# Fitting an antibody to the loops and strands of a C1 peptidase

An exposed aspartate beside a hydrophobic patch poses a chemical problem: a binder must cover the greasy surface while leaving the nearby carboxylate and backbone with water or other hydrogen-bond partners. This site, on a C1 family peptidase from Actinomycetes, combined a glycine-rich acidic loop, strands bearing leucines and aromatic rings, and a loop of histidine, proline and valine.

The target sequence, possibly one domain of the protein, was: MKHDGVEDPLEEALAQLRPVILVVEVTDQFHWPNGDGIVAVPDVRATVGGYHAVTCVGAANHPVHGRLLLIKNSWGTEWGLGGYCWLPVDYLEGFAVQAAIIDVVSES

The starting antibody Fv was: VH: EVQLQQSGPELVKPGASVKMSCKASGYTSKYDFAHWVKQKPGQGLEWIGYIVMGLDVAKYNEKFKGKATLTSDKSSSTAYMELSSLTSEDSAVYYCARGFGMEYWGQGTLVTVSA VL: DIVMTQSPATLSVTPGDRVSLSCRASQSVSDSLHWYRQKSHESPRLLIKYASHSSSGIPSRFSGSGSGSDFTLSINSVEPEDVGVYYCQNSNYIPQTFGSGTKLEIK

Computed backbone of the complex, before any changes:
């Protein structure tokens, strides 16, 4: 079974302290990060959703949830952790769309 | 091993403010939470809030908004809590706890508010 | 606010007993439920995180189960050092609330 490879280029960019633009499908879980700011990975795809561009600015290891990405969102400071959230890498497997690679270079 | 050292006990008068600290040693994570928990004598635990050390973002129990202010100094791995406008209801032990959850706990800071 | 209801309030046991402590959330907290022990005059200590995951250095006699709104901390064979107050805590919502505690004593 092959990985899609999005995680490896993302981790390389973060190691170089370069933010990465991600396009993800917005789910109910993404709208409502939990009390620690962690977005749950949905069990099933929502029947209504859309795409949203966010910026990945870091990563950390969680003792239970594994690798988390630090996401800066554009929905104001009332969302998540003052406009940030922790997005599990497993969310990318089901709900990321072509986004991890596209626009880091074009923002120069 | 991660160890948390909190600042010493405080004896203060009503209306004053107190600022306490929580310093971590042995930490290697770039990001962690610093939680603050209140415990009055003989009572249970009450969550005050947390600050995310790497982001300097705080979340508060609504009950403590205006009472507690959370700040941090990432370079020294130290979290701070300031309590303002103190009353006798603020007399308690205040714990800090660090990690993504409350994995590591300090020894507590006793605050006594006395006329 | 999520209310965490713990029962029983006090549990008196003999060393070697198997015990179960209950924690119920007023609405689902998913698996974001944690268990702590506080011995007299000490800081709380994390025992179980995310319902069922043992914290580092915690004896294997402690285990957690449940999800959603009903959770159990089990102590396989109670030892005298286990005396203290046990708290559950929700991290799924702000404020991150604690239960009122279960006091474990030796007869």
């Amino acid at each position: 079974m092959k990985h899609d490879g999005v995680e490896d280029p993302l981790e390389e960019a973060l190691a170089q302290l370069r933010p990465v633009i991600l396009v993800v499908e917005v789910t109910d879980q993404f709208h409502w990060p939990n009390g620690d700011g962690i977005v749950a990975v949905p069990d099933v795809r929502a029947t209504v959703g859309g795409y949203h561009a966010v910026t990945c600015v870091g990563a950390a290891n969680h003792p239970v949830h594994g690798r988390l990405l630090l996401i800066k969102n554009s929905w104001g400071t009332e969302w998540g952790l003052g406009g940030y959230c922790w997005l599990p890498v497993d969310y990318l497997e089901g709900f990321a769309v072509q986004a991890a690679i596209i626009d880091v270079v074009s923002e120069s | 091993e991660v160890q948390l050292q909190q600042s010493g006990p405080e004896l203060v008068k009503p209306g004053a403010s107190v600022k306490m600290s929580c310093k971590a040693s042995g930490y290697t994570s770039k990001y962690d939470f610093a939680h603050w928990v209140k415990q009055k004598p003989g009572q249970g635990l009450e969550w005050i809030g947390y600050i995310v050390m790497g982001l300097d973002v705080a979340k508060y129990n609504e009950k403590f908004k205006g009472k507690a202010t959370l700040t941090s100094d990432k370079s020294s791995s130290t979290a701070y809590m300031e309590l303002s406008s103190l009353t006798s209801e603020d007399s308690a032990v205040y714990y800090c706890a660090r990690g993504f959850g409350m994995e590591y706990w300090g020894q507590g800071t006793l605050v006594t508010v006395s006329a | 606010d999520i209310v965490m209801t713990q029962s029983p309030a006090t549990l008196s046991v003999t060393p070697g007993d198997r015990v179960s402590l209950s924690c119920r959330a007023s609405q689902s907290v998913s698996d974001s439920l944690h268990w702590y022990r506080q011995k007299s005059h000490e800081s709380p200590r994390l025992l179980i995180k995310y319902a069922s995951h043992s914290s580092s250095g915690i004896p294997s006699r402690f285990s957690g189960s449940g999800s959603g709104s009903d959770f159990t901390l089990s102590i396989n064979s109670v030892e005298p050092e286990d005396v203290g107050v046990y708290y559950c805590q929700n991290s799924n919502y702000i404020p991150q609330t604690f239960g009122s505690g279960t006091k474990l004593e030796i007869k």

Residues were numbered sequentially along each chain, without an antibody numbering scheme, and binder positions are marked VH or VL. All structures and binding changes came from computational predictions, and none was measured. Each design was built on the best design so far and compared with it.

## The G35–D36 loop and L81

The VL I94→L substitution in CDR-L3 spared predicted affinity for the target. Leucine lay against target G35, as isoleucine had. The hydrogen bonds from VL S91 and VL Q96 to that glycine's backbone disappeared, while VL K49 reached target P63. Either branched side chain apparently served to cover the glycine, and the starting design was kept.

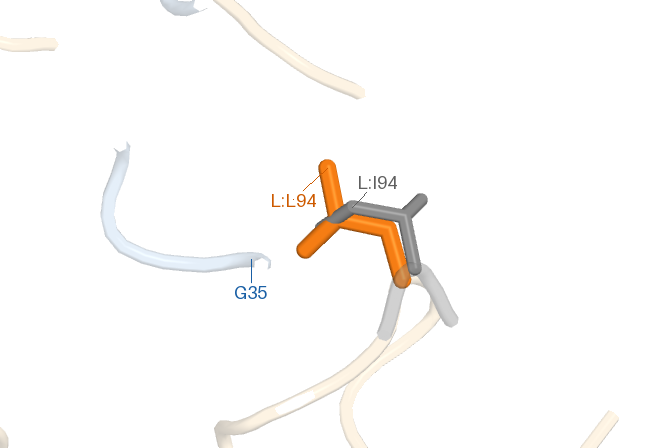
VL I94→L beside target G35, with the old side chain gray, the new one orange and target residues blue. These views use one predicted model apiece and draw its polar contacts as dashes; the text follows the consensus of the predictions, so the two can differ.

For VH Y50→N together with VL S91→L, predicted binding went steeply downward. VH Y50, in CDR-H2, had hydrogen-bonded to the backbone of target G35 and rested on target L81, while VL S91 had bonded to G35 backbone to backbone. The model could not place the new design reliably. Asparagine may have been too short or leucine too bulky, but the two could not be separated. Both were dropped.

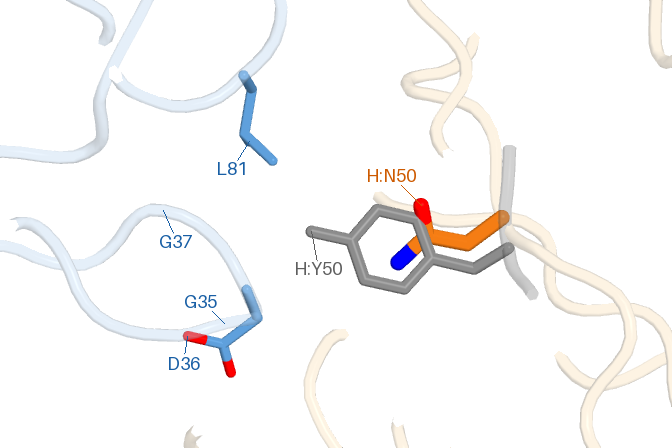
VH Y50→N near target G35, D36 and L81.

Modelled engagement of the target by the VH V57→I, VL Q96→L design waned sharply. VH V57 had touched target L81, and VL Q96 had hydrogen-bonded to target D36 and the G35 backbone. No dependable complex emerged. Leucine could not make glutamine's bonds and isoleucine added bulk, but the cause remained uncertain, and neither was retained.

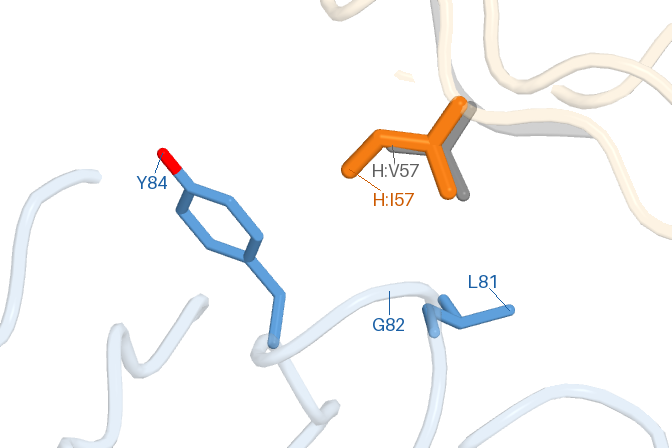
VH V57→I near target L81, G82 and Y84.

With VH F33→Y and VH Y50→R included, the binder was expected to underperform the best design so far. In CDR-H1, VH F33 had simply leaned on target D36. Tyrosine kept that contact, touched target L81 and hydrogen-bonded to target W86 and the D36 backbone. Arginine preserved the bond to target G35 but traded contact with L81 for D36. Nearby, VL Y50 gained a bond to D36, while VL S91 and VL Q96 lost theirs to G35. The added polar contacts did not yield a net gain, and the pair was discarded.

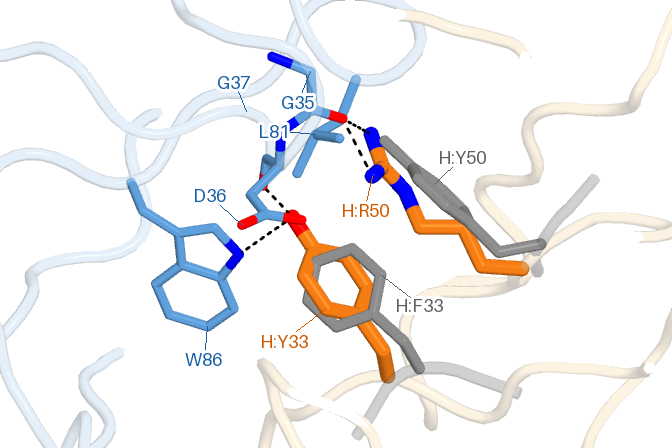
VH Y50→R and VH F33→Y among target G35, D36, L81 and W86.

Per the model, VH F33→D probably impaired recognition of the target severely. The ring against target D36 became a short carboxylate, and no convincing bound arrangement was found. Lost surface and repulsion between two aspartates were both plausible causes. Phenylalanine stayed.

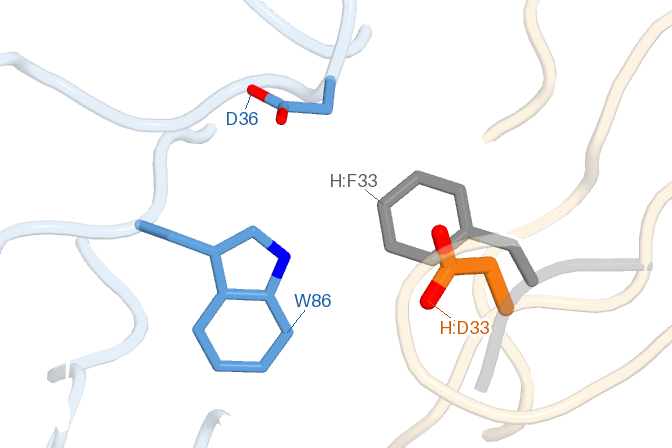
VH F33→D near target D36 and W86.

## The surface around W86

According to the prediction, the VH F100→E design bound far worse than the best design so far. This CDR-H3 phenylalanine had nestled among target A60, H62, L68 and W86, and with glutamate the binding geometry became uncertain. A carboxylate there would presumably shed its water for little return, while leaving a largely nonpolar surface uncovered. The substitution was rejected.

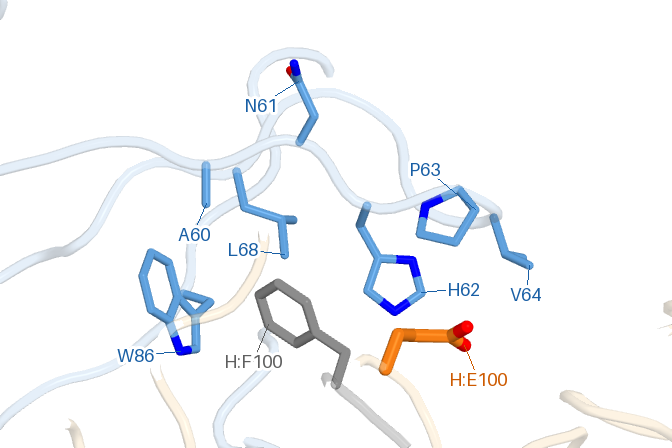
VH F100→E near target A60, H62, L68 and W86.

The VH F33→V substitution compromised predicted affinity. Valine made no lasting contact where phenylalanine had met target D36. New contacts elsewhere, including a hydrogen bond from VL S91 to D36, did not compensate. Since valine removed the ring without adding charge, reach appeared to matter at this position. It was not carried forward.

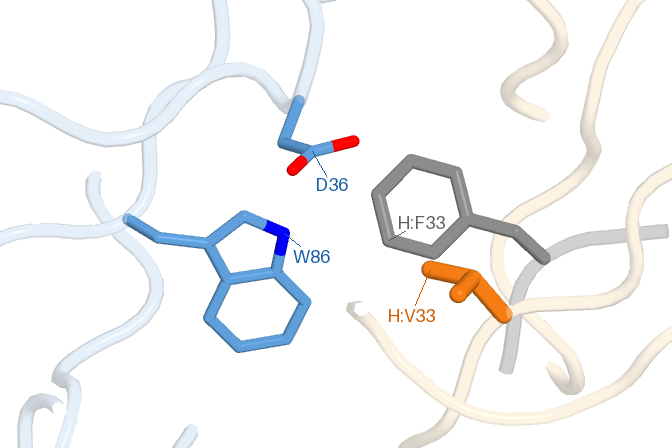
VH F33→V near target D36 and W86.

For VH Y31→E in CDR-H1, the direction of predicted binding was downward. Tyrosine had covered target L70 and W86, whereas glutamate only grazed target A60 and N61. VH F33 picked up contacts with target L81 and W86, but VL lost some of its hold on target G35 and V64. The hydrophobic strand face seemed better served by a broad ring, and tyrosine remained.

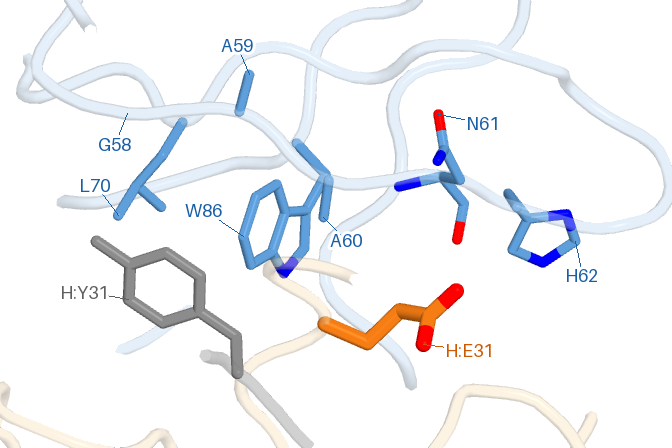
VH Y31→E near target A60, N61, L70 and W86.

## The light-chain side of N34 and D36

Computed engagement of the target by the VL S32→H design waned. Serine, in CDR-L1, had only brushed target N34. Histidine pressed against it and hydrogen-bonded to both N34 and target D36. However, VL Q96 lost its bonds to target G35 and D36, and VL S91 lost its bond to G35. The new interactions may have displaced existing ones instead of adding to them, and histidine was set aside.

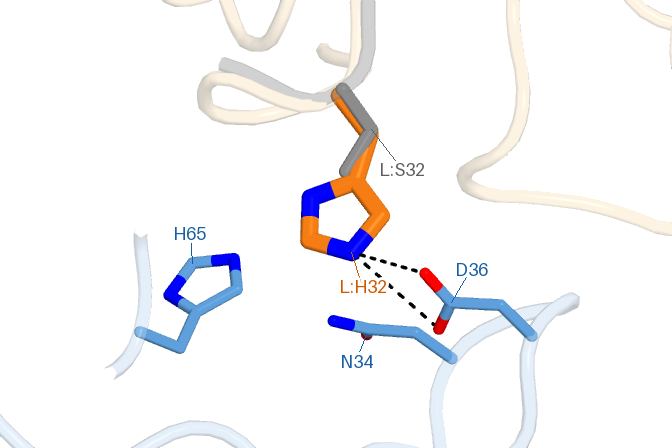
VL S32→H near target N34, D36 and H65.

As long as VL S32→N and VL Q96→F were included, the binder was predicted to outbind the best design so far. Asparagine, like serine, scarcely met target N34. Phenylalanine replaced glutamine's hydrogen bonds with packing against target G35 and D36. VH F33 also reached target W86, although the VL S91 bond to G35 was lost. Glycine leaves its backbone open to a flat ring, which made phenylalanine a plausible contributor, but neither substitution was tested alone. Both were carried forward.

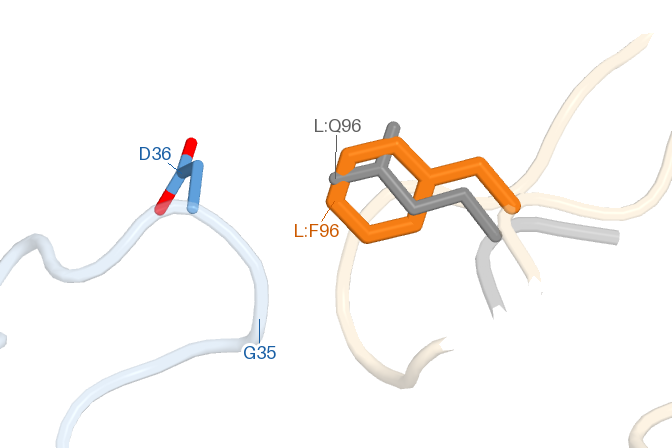
VL Q96→F against target G35 and D36.

## The L70–Y84 patch and the flanking loops

Per the model, VH L55→K with VL F96→R probably impaired recognition greatly. VH L55, in CDR-H2, had sat on target L70 and Y84, and VL F96 on target G35 and D36. The design had no trustworthy docked structure. Arginine might have looked like a partner for D36, but the pair put charges into two packed positions, and either could have been costly. Neither was kept.

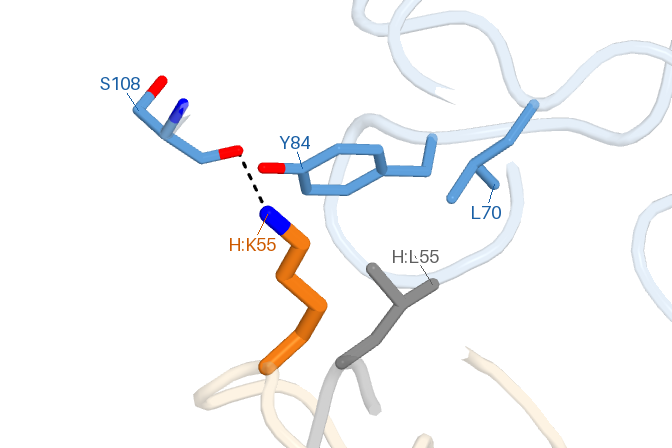
VH L55→K near target L70 and Y84.

According to the prediction, the VH Y50→H, VL I94→N design bound far worse than the best design so far. Tyrosine had bonded to the target G35 backbone and lain against target D36 and L81, while histidine managed only a glancing contact with L81. Asparagine lost isoleucine's steady contact with G35. The loop thus lost cover from both chains, a likely reason for the decline, though the shares were unknown. Both substitutions were discarded.

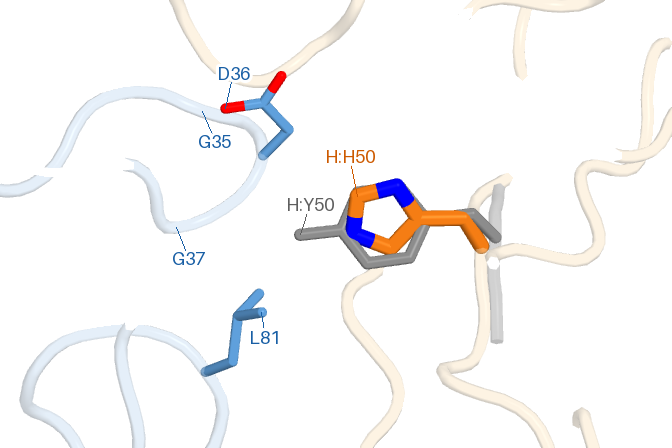
VH Y50→H near target G35, D36 and L81.

The VH E103→D substitution in CDR-H3 compromised modelled affinity. Glutamate had just skimmed target P63, and aspartate, with the same charge but one methylene fewer, made no consistent contact. So small a contact change did not readily explain the result. Glutamate was retained.

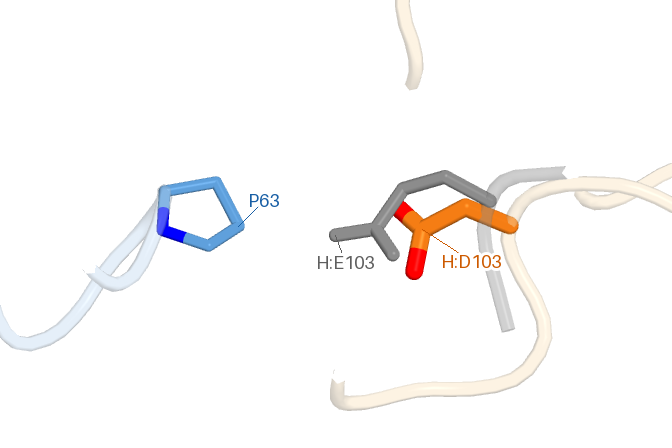
VH E103→D near target P63.

For VH Y31→I combined with VH L55→F, predicted binding moved far downward. The original residues had shared target L70, with tyrosine also on W86 and leucine on Y84. The model found no reliable fit for their replacements. Both were hydrophobic, so shape probably mattered here as well as greasiness, although neither could be blamed individually. The pair was dropped.

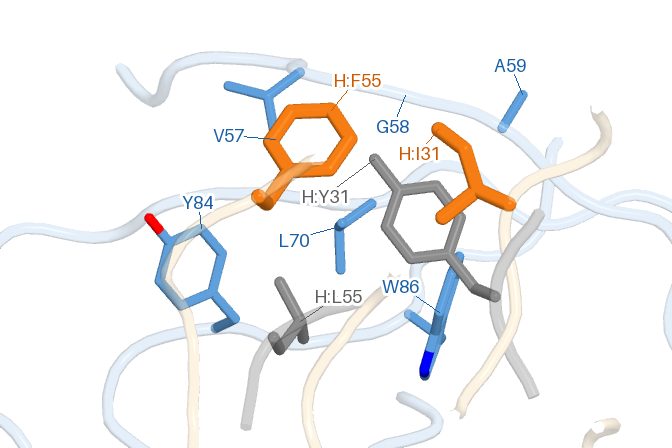
VH Y31→I and VH L55→F near target L70, Y84 and W86.

## The P63–V64 loop and the D36–W86 junction

Predicted engagement of the target by the VL K49→M design intensified. In the best design so far, this framework lysine had lain against target P63 and V64, and methionine touched the same residues. The gain therefore probably came from offering these nonpolar partners a similarly flexible side chain with no charge to desolvate. Methionine was carried forward.

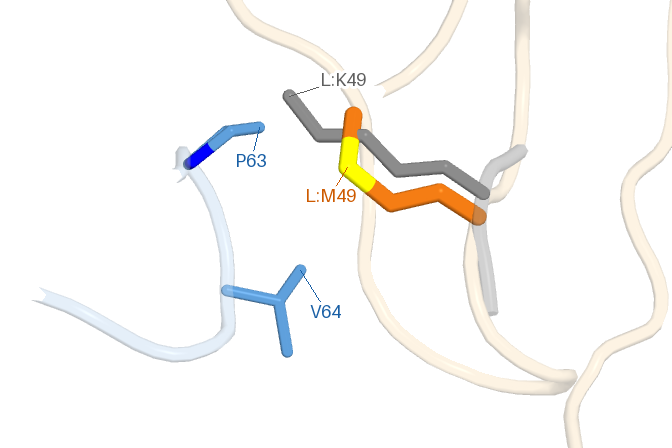
VL K49→M against target P63 and V64.

With VH F33→Y included, the binder was expected to outbind the best design so far. Phenylalanine had by then been touching target D36 and W86. Tyrosine still lay against D36 and added hydrogen bonds to its backbone and to W86, apparently preserving the ring's reach while satisfying nearby polar groups. This substitution was kept. Its earlier loss alongside VH Y50→R suggested that arginine had been the liability, although the VL background had also changed.

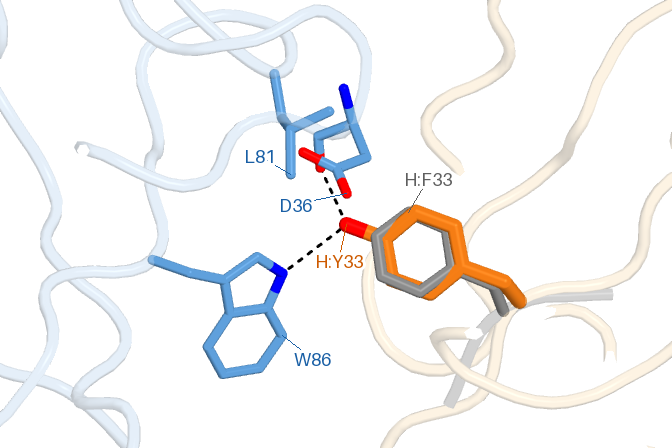
VH F33→Y near target D36, L81 and W86.

## What this target wanted from a binder

The best design overall carried VH F33→Y with VL S32→N, K49→M and Q96→F. It had a confidently modelled interface and was predicted to bind far better than the starting design.

Its sequence was: VH: EVQLQQSGPELVKPGASVKMSCKASGYTSKYDYAHWVKQKPGQGLEWIGYIVMGLDVAKYNEKFKGKATLTSDKSSSTAYMELSSLTSEDSAVYYCARGFGMEYWGQGTLVTVSA VL: DIVMTQSPATLSVTPGDRVSLSCRASQSVSDNLHWYRQKSHESPRLLIMYASHSSSGIPSRFSGSGSGSDFTLSINSVEPEDVGVYYCQNSNYIPFTFGSGTKLEIK

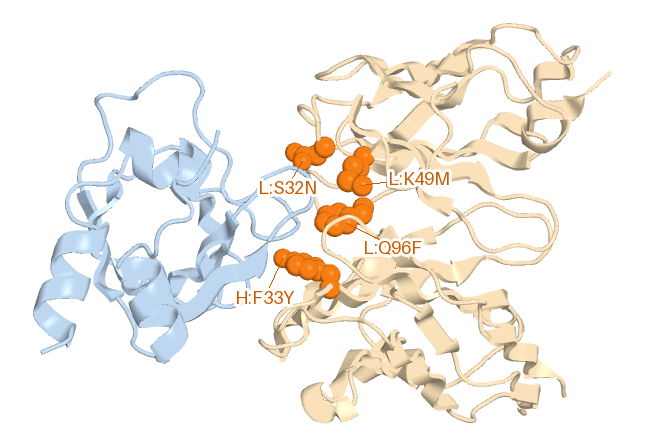
The whole final complex, with the target pale blue, the binder pale orange and side chains that differ from the start as orange spheres.

The predictions favored aromatic cover on the strands, with VH Y31 on target L70 and W86, and VH F100 among target A60, H62, L68 and W86. Aliphatic VH L55 and V57 covered target L70, Y84 and L81. At the target's H62–H65 loop, uncharged VL M49 was preferred to lysine, alongside VL Y50 and H53.

Around target G35 and D36, the predictions favored tyrosines at VH 33 and 50, which combined packing with backbone hydrogen bonds. These were joined by the backbone bond from VL N92, isoleucine or leucine at VL 94, and VL F96, supported only in combination with VL N32.

The predictions argued against acidic residues at VH 31, 33 and 100, smaller side chains at VH 33 and 103, and histidine at VL 32. Designs replacing VH Y50 or L55 also fared worse, though always with a second substitution present. Extra hydrogen bonds were favored where they left the surrounding interactions intact.